# Nanobody mutations against a universal stress protein

The target was a universal stress protein from Bacillales.

Target sequence: MYQKILLATDGSEHSQRAAENAVHITKTNEDAELEIVYVIDAKKAKTDVLNHWNSSDVNDIRKQQMKIARKLAEEANVTYHVNILHGEPGPTIVDYANQHDFDMVIIGSRGLNSLQEFVLGSVSHKVAKRVDCPVLIVK

Starting nanobody, with each chain numbered sequentially: QVQLQESGGGLVQAGGSLRLSCAASGNIFDRYTMGWYRQAPGKEREFVAAITTIGYTLYADSVKGRFTISRDNAKNTVYLQMNSLKPEDTAVYYCASEFTDYWGQGTQVTVSS

Backbone model:
Amino acid sequence: MYQKILLATDGSEHSQRAAENAVHITKTNEDAELEIVYVIDAKKAKTDVLNHWNSSDVNDIRKQQMKIARKLAEEANVTYHVNILHGEPGPTIVDYANQHDFDMVIIGSRGLNSLQEFVLGSVSHKVAKRVDCPVLIVK
Amino acid sequence: QVQLQESGGGLVQAGGSLRLSCAASGNIFDRYTMGWYRQAPGKEREFVAAITTIGYTLYADSVKGRFTISRDNAKNTVYLQMNSLKPEDTAVYYCASEFTDYWGQGTQVTVSS
Repeated sequence: MYQKILLATDGSEHSQRAAENAVHITKTNEDAELEIVYVIDAKKAKTDVLNHWNSSDVNDIRKQQMKIARKLAEEANVTYHVNILHGEPGPTIVDYANQHDFDMVIIGSRGLNSLQEFVLGSVSHKVAKRVDCPVLIVK
Repeated sequence: QVQLQESGGGLVQAGGSLRLSCAASGNIFDRYTMGWYRQAPGKEREFVAAITTIGYTLYADSVKGRFTISRDNAKNTVYLQMNSLKPEDTAVYYCASEFTDYWGQGTQVTVSS
């Protein structure tokens, strides 16, 4: 029975479906908690002084994806937390997940531009390869 | 209705230490990563440290090994212990609740050589 569920969001087109699945799975156990995690890329953060989550004047698609996940958790009355990490997304998610005894990691596949089929991005590939617990990749 | 209030800044000699505190009101403390940022005159605001709701800590390279972030959930307070201070650490330090656009007013830290 899964009690500690990590949803890693990267702002991709498929983040909503990953969030829907994460909330659904978390809701099956009344004691379960959902941790919604986003990684701010250190390289991008350095090129944009105001590119942290607390910039009030930036219409940020990444914030939108996280707001969707939070709203889904709230509407489902699921216990949730929102955590922002800093670093290279793949390795940071792997280190975080392996150090904190999550029962499952949920991540969306990378969405492709235009009408192409889903392709596993570098983040979801690293997560699938290196995370110790079960990983659900949502297409 | 969320307020973040920093305290503990001041003047300190190089090599000295300060402990900053940030008290949070409202219901955001236990749901979000808390962070510290700083801004020196004429410079851009920069990330210093963050701590997740489960205690995972993150530091800027410039402060690793010298600064320690911690949180006390019972007091809704996050701390920044700053050791081995350098003149380059002189700045206004801001507490923030990540993701939420909530910021404190800032506390001045001045490190004299």

All structures and binding outcomes here were predictions, with no experimental measurements behind them.

## CDR3 and the target's helix and strand

Binder Glu98, which rested against target Ile84, was mutated to Leu. The model suggested that this left recognition of the target about the same, and the starting design remained the current lead. Leu98 instead met target Trp53, with a backbone hydrogen bond, while framework contacts shifted toward target Leu50 and Asn51. The gains and losses may have cancelled.

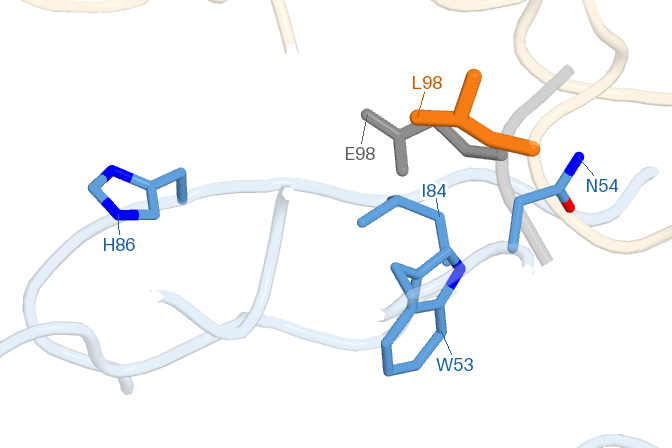
Glu98 to Leu, with the old side chain gray, the new one orange, and target Trp53, Asn54, Ile84 and His86 blue. The close-ups each come from a single predicted structure, whose polar contacts are dashed; a bond that most other predictions lack is treated as absent in the text.

Phe99 to Glu replaced a binder ring nestled among target Trp53, Met66, Lys67, Arg70, Val82 and Ile84. Recognition was predicted to deteriorate sharply with this mutation. The mutant could not be placed reliably on the target. Despite the basic residues nearby, a carboxylate was probably a poor substitute for a ring covering nonpolar surface.

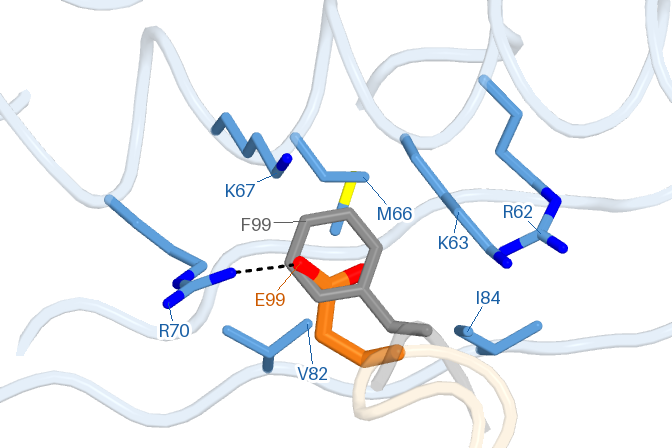
Phe99 to Glu near target Met66, Lys67, Arg70, Val82 and Ile84.

## CDR1 and CDR2 along the strand and neighboring helix

The next mutant combined Thr33 to His with Ile54 to Glu. Binder Thr33 had hydrogen-bonded to target Val82, Asn83 and Ile84, while Ile54 lay against target Tyr96 and His100. Its predicted affinity came out far behind the current lead's. No dependable binding arrangement emerged. Crowding at the strand or charge on a nonpolar contact could have been responsible.

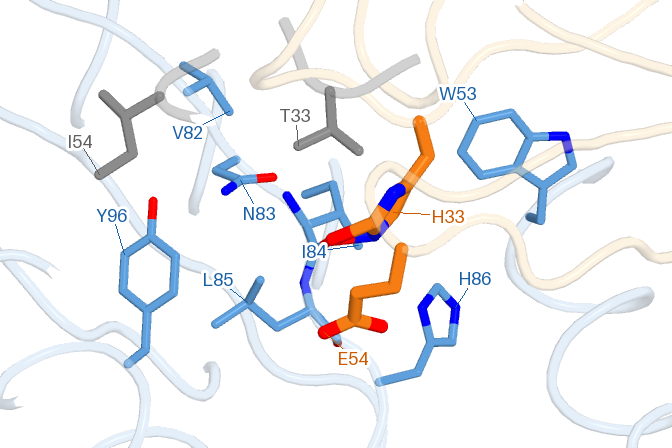
Thr33 to His and Ile54 to Glu, with target Val82, Asn83, Ile84 and Tyr96.

Ile54 to Leu changed only the binder residue facing target Tyr96 and His100. With it in place, the nanobody was predicted to bind more tightly, and this mutant became the current lead. Leu54 kept His100 and exchanged Tyr96 for target Lys4, Glu35 and Phe102, while binder Tyr56 gained target Gln99. Moving the branch farther from the backbone probably improved the fit without sacrificing hydrophobic character.

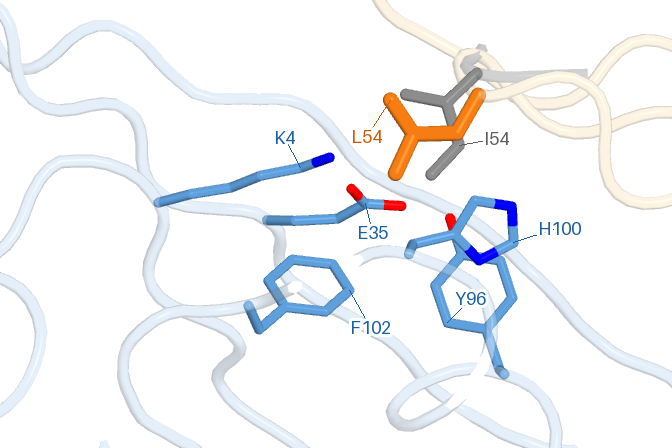
Ile54 to Leu among target Lys4, Glu35, Tyr96, His100 and Phe102.

Thr33 to Tyr was paired with Asp101 to His. Binder Thr33 had bonded to the target strand, whereas Asp101 only grazed target Asn54, Ser55, Ser56 and Lys63. The model suggested that the pair severely hindered recognition. It offered no trustworthy complex. A bulky ring may have disrupted strand pairing, although the histidine's effect could not be separated.

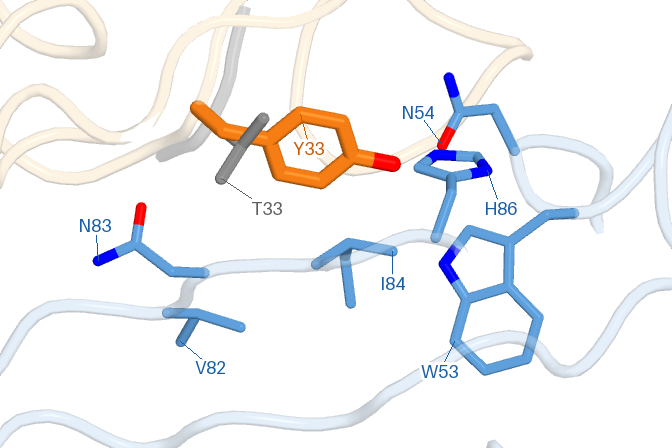
Thr33 to Tyr, with the mutant laid onto the earlier design's pose beside target Val82, Asn83 and Ile84.

Arg31 to Ser and Thr33 to Ser followed. Both old binder residues paired with the backbone of target Val82; Arg31 also held target Tyr80, and Thr33 bonded to Asn83 and Ile84. Recognition was expected to improve with these mutations, and both were carried forward. Ser31 lost Tyr80, but the Val82 pairing survived, and Ser33 touched Asn83 and still bonded to the Ile84 backbone. Removing threonine's methyl group may have eased a tight fit, though the contacts, mostly losses, did not explain the gain.

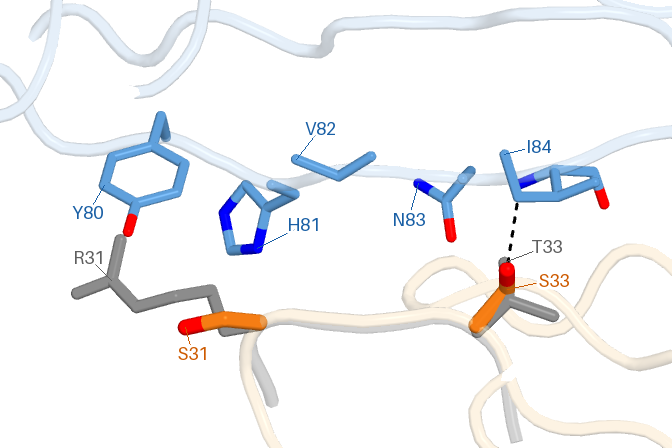
Arg31 to Ser and Thr33 to Ser along target Tyr80 through Ile84.

Asp30 to Glu came with Tyr32 to Phe. Binder Asp30 had a backbone hydrogen bond to target His81, and Tyr32 bonded to target Arg70 while leaning on Val82. In computed affinity, the mutant fell behind the current lead. Glu30 kept its bond, and Phe32 touched Arg70 and Val82 but could no longer hydrogen-bond to the arginine. The missing hydroxyl was a plausible cause, though it was not tested alone.

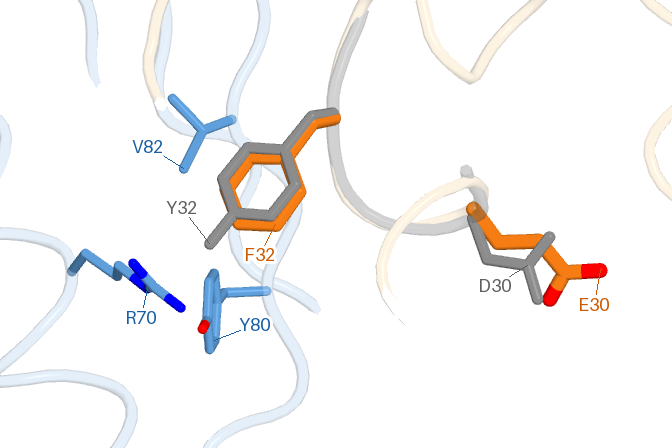
Asp30 to Glu and Tyr32 to Phe, with target Arg70, Tyr80 and Val82.

Ser31 to Arg, a reversion, was combined with Leu58 to Gln. Binder Ser31 had paired with the target Val82 backbone, and Leu58 had touched target Leu85. Once both were made, the nanobody was modelled as binding more tightly, and it became the current lead. Arg31 recovered target Tyr80. Gln58 retained Leu85, reached target His86 and hydrogen-bonded to its backbone, which leucine's side chain cannot do. Either mutation could have supplied the gain.

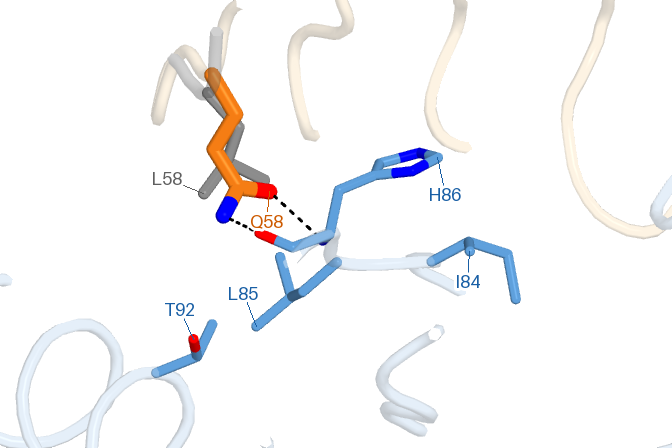
Leu58 to Gln beside target Ile84, Leu85, His86 and Thr92.

Ser33 to Phe and Leu54 to Phe were tried together. Binder Ser33 had bonded along target Val82 to Ile84, and Leu54 had contacted target Lys4, His100 and Phe102. The model indicated that they hindered recognition. Phe33 kept the Val82 pairing but lost the other hydrogen bonds, and Phe54 moved to target Glu35 and His81. New salt bridges from CDR3 to target Lys67 and Arg70 apparently did not compensate.

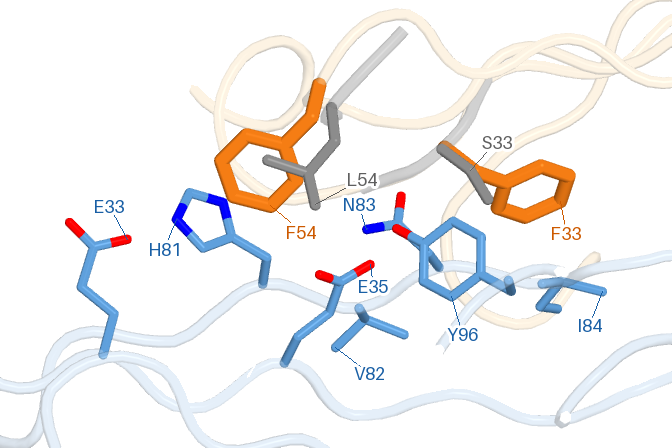
Ser33 to Phe and Leu54 to Phe, with target Glu35 and His81 through Ile84.

## The loops around target Val82, Asn83 and Ile84

Ser33 to Pro accompanied Phe99 to Leu. In the current lead, Ser33 paired with the target strand, and Phe99 sat among target Lys63, Met66, Lys67, Arg70, Val82 and Ile84. Recognition was predicted to deteriorate greatly. Pro33 merely touched Asn83, and Leu99 kept only Met66, Val82 and Ile84. Proline lacks the backbone NH used in strand pairing, and the smaller leucine probably compounded that loss.

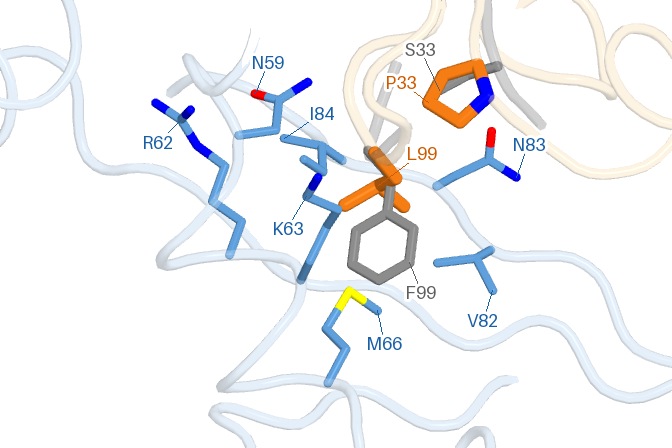
Ser33 to Pro and Phe99 to Leu near target Lys63, Met66, Val82, Asn83 and Ile84.

Ala96 to Val was paired with Glu98 to Thr. Binder Ala96 had no persistent target contact, while Glu98 touched target Ile84 and hydrogen-bonded to His86. Predicted affinity came out behind that of the current lead. Val96 still made no lasting contact, and Thr98 traded the His86 bond for one to the target Val82 backbone. Binder Leu54 also lost target Lys4 and Phe102, suggesting that a shift across the interface outweighed the new local contacts.

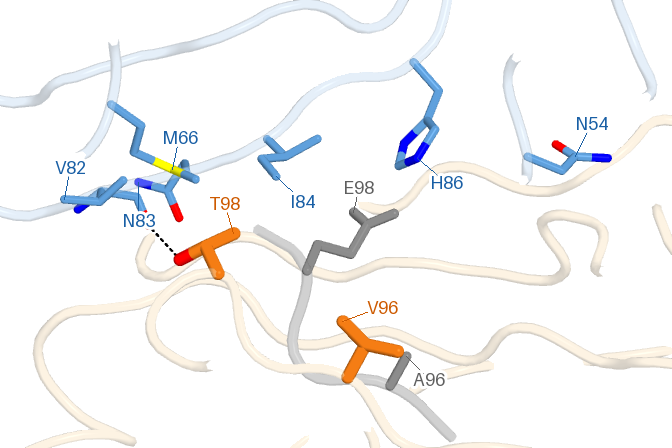
Ala96 to Val and Glu98 to Thr, with target Val82, Asn83, Ile84 and His86.

Ser33 to Gln and Leu54 to Thr replaced the binder's strand-bonding serine and the leucine against target Lys4, His100 and Phe102. With both in place, the nanobody was expected to bind more loosely. Gln33 lost the hydrogen bonds to target Asn83 and Ile84. Thr54 bonded to target Tyr96 and His100 but left Lys4 and Phe102. Because new hydrogen bonds replace those made with water, they may not have repaid these losses.

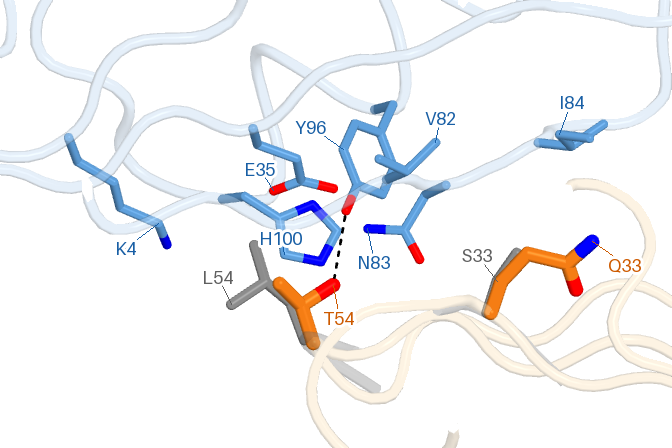
Ser33 to Gln and Leu54 to Thr, with target Lys4, Asn83, Ile84, Tyr96 and His100.

Arg31 to Ile was combined with Thr52 to Asn. Binder Arg31 had bonded to the backbones of target Tyr80 and Val82, and Thr52 had rested on target Asn83 and Tyr96. The model suggested that the pair strongly hindered recognition. Ile31 still touched Tyr80 but lost that hydrogen bond, while Asn52 kept Asn83 and bonded to Tyr96. These modest changes did not readily explain so large a drop, especially as Ser31 had also lacked the Tyr80 bond.

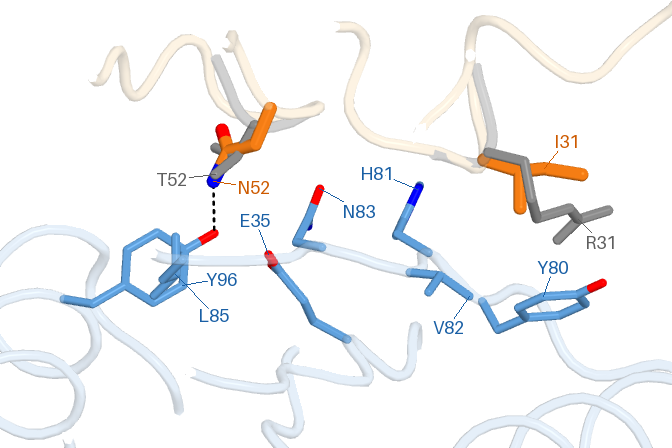
Arg31 to Ile and Thr52 to Asn near target Tyr80, Val82, Asn83 and Tyr96.

Ser33 to Leu altered just the binder residue bonded to target Val82, Asn83 and Ile84. Recognition was predicted to deteriorate steeply. Leu33 kept the Val82 pairing but only touched Asn83 and Ile84, and binder Phe99 lost target Ile84 and its bond to Lys63. The site appeared to prefer a small hydroxyl side chain. Size alone did not set the penalty, since the mutant containing Phe33 had fallen less.

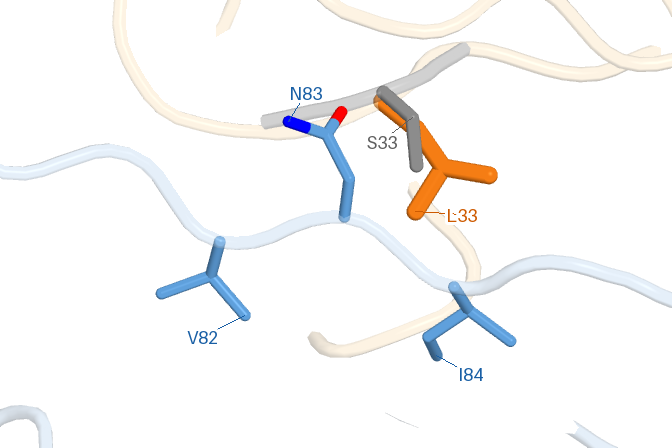
Ser33 to Leu against target Val82, Asn83 and Ile84.

## Aromatic residues facing the target helices

Tyr32 to Leu removed the binder ring that hydrogen-bonded to target Arg70 and covered Val82. The mutant's computed affinity trailed the current lead's. Leu32 retained only Val82, and binder Leu54 lost target Lys4 and Phe102. As with Phe32, nonpolar contact seemed insufficient without the bond to Arg70.

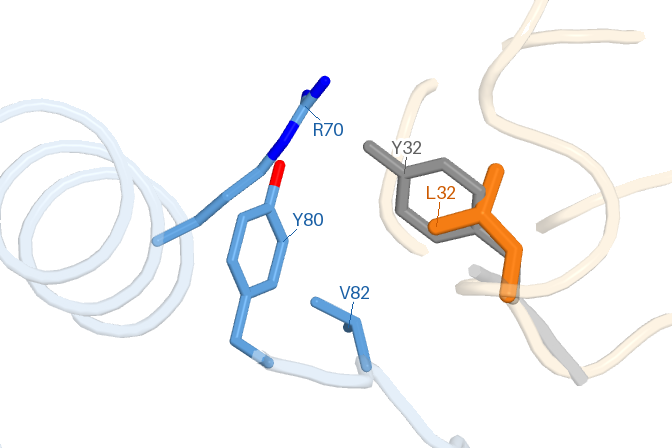
Tyr32 to Leu beside target Arg70, Tyr80 and Val82.

Tyr32 to Trp came with Tyr56 to Thr. Binder Tyr32 had engaged target Arg70 and Val82, while Tyr56 spread over target Leu85, Tyr96, Gln99 and His100 and bonded to Asp95. Once mutated, the nanobody was predicted to bind more loosely. Trp32 only brushed Val82 and Asn83. Thr56 kept Tyr96 and bonded to Gln99 and His100, but lost Leu85 and Asp95. Losing either tyrosine's pairing of a broad ring with a distant hydroxyl could have mattered.

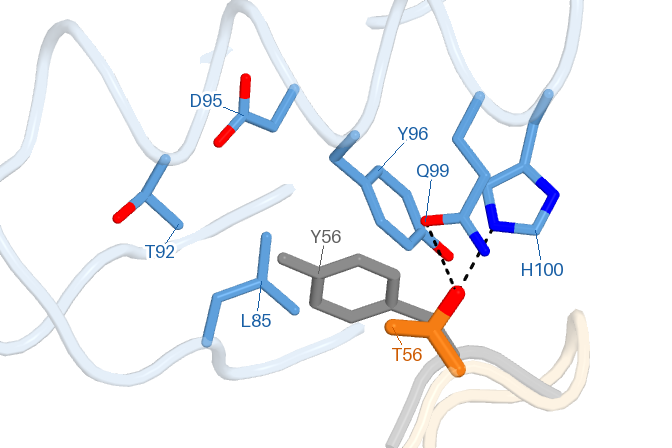
Tyr56 to Thr among target Leu85, Asp95, Tyr96, Gln99 and His100.

Tyr32 to Trp was also paired with Phe99 to Tyr. Both old binder rings had contacted target Arg70 and Val82, with Phe99 also reaching Lys63, Met66, Lys67 and Ile84. The model suggested that these mutations hindered recognition. Trp32 touched only Val82, and Tyr99 lost Lys63, Lys67 and Ile84. Aromatic character alone was apparently not enough, though neither mutation was isolated.

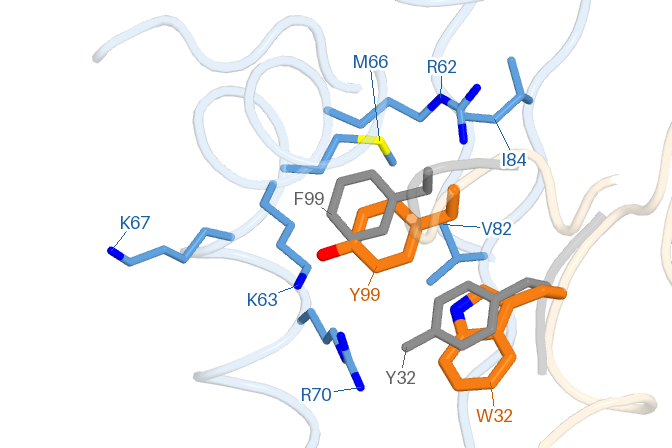
Tyr32 to Trp and Phe99 to Tyr, with target Lys63, Met66, Lys67, Arg70, Val82 and Ile84.

## The whole interface

The best design carried Thr33 to Ser, Ile54 to Leu and Leu58 to Gln, with Arg31 restored. It was predicted to bind far better than the starting nanobody, through a confidently modelled interface.

Final sequence: QVQLQESGGGLVQAGGSLRLSCAASGNIFDRYSMGWYRQAPGKEREFVAAITTLGYTQYADSVKGRFTISRDNAKNTVYLQMNSLKPEDTAVYYCASEFTDYWGQGTQVTVSS

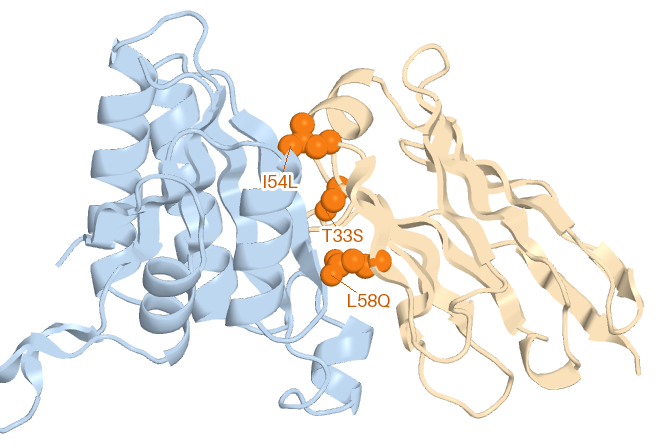
The final complex, with the target pale blue, the binder pale orange and the side chains that differ from the start as orange spheres.

The predictions favored a binder whose CDR1 paired with the target strand from Tyr80 to Ile84. Binder position 33 suited a small hydroxyl residue, serine or threonine, and position 32 suited tyrosine, which could reach target Arg70. Binder Arg31 added contact with target Tyr80, although serine also appeared in an improved mutant.

On one side of that strand, the models favored binder Phe99 against target Met66, Val82, Ile84 and the nearby basic side chains. On the other, they favored binder Leu54 against target Lys4, His100 and Phe102, the only gain traced to a single mutation. Binder Thr52, Tyr56, Gln58 and Glu98 supplied further packing or hydrogen bonds, though support for them came from paired mutations, and leucine was tolerated at 98 in the starting design.

The predictions most clearly disfavored leucine at binder positions 32 and 33 and a negative charge at 99. Every mutant with proline or anything larger than threonine at 33 fared worse, as did every mutant lacking Tyr32 or Phe99, even when it gained hydrogen bonds or salt bridges elsewhere.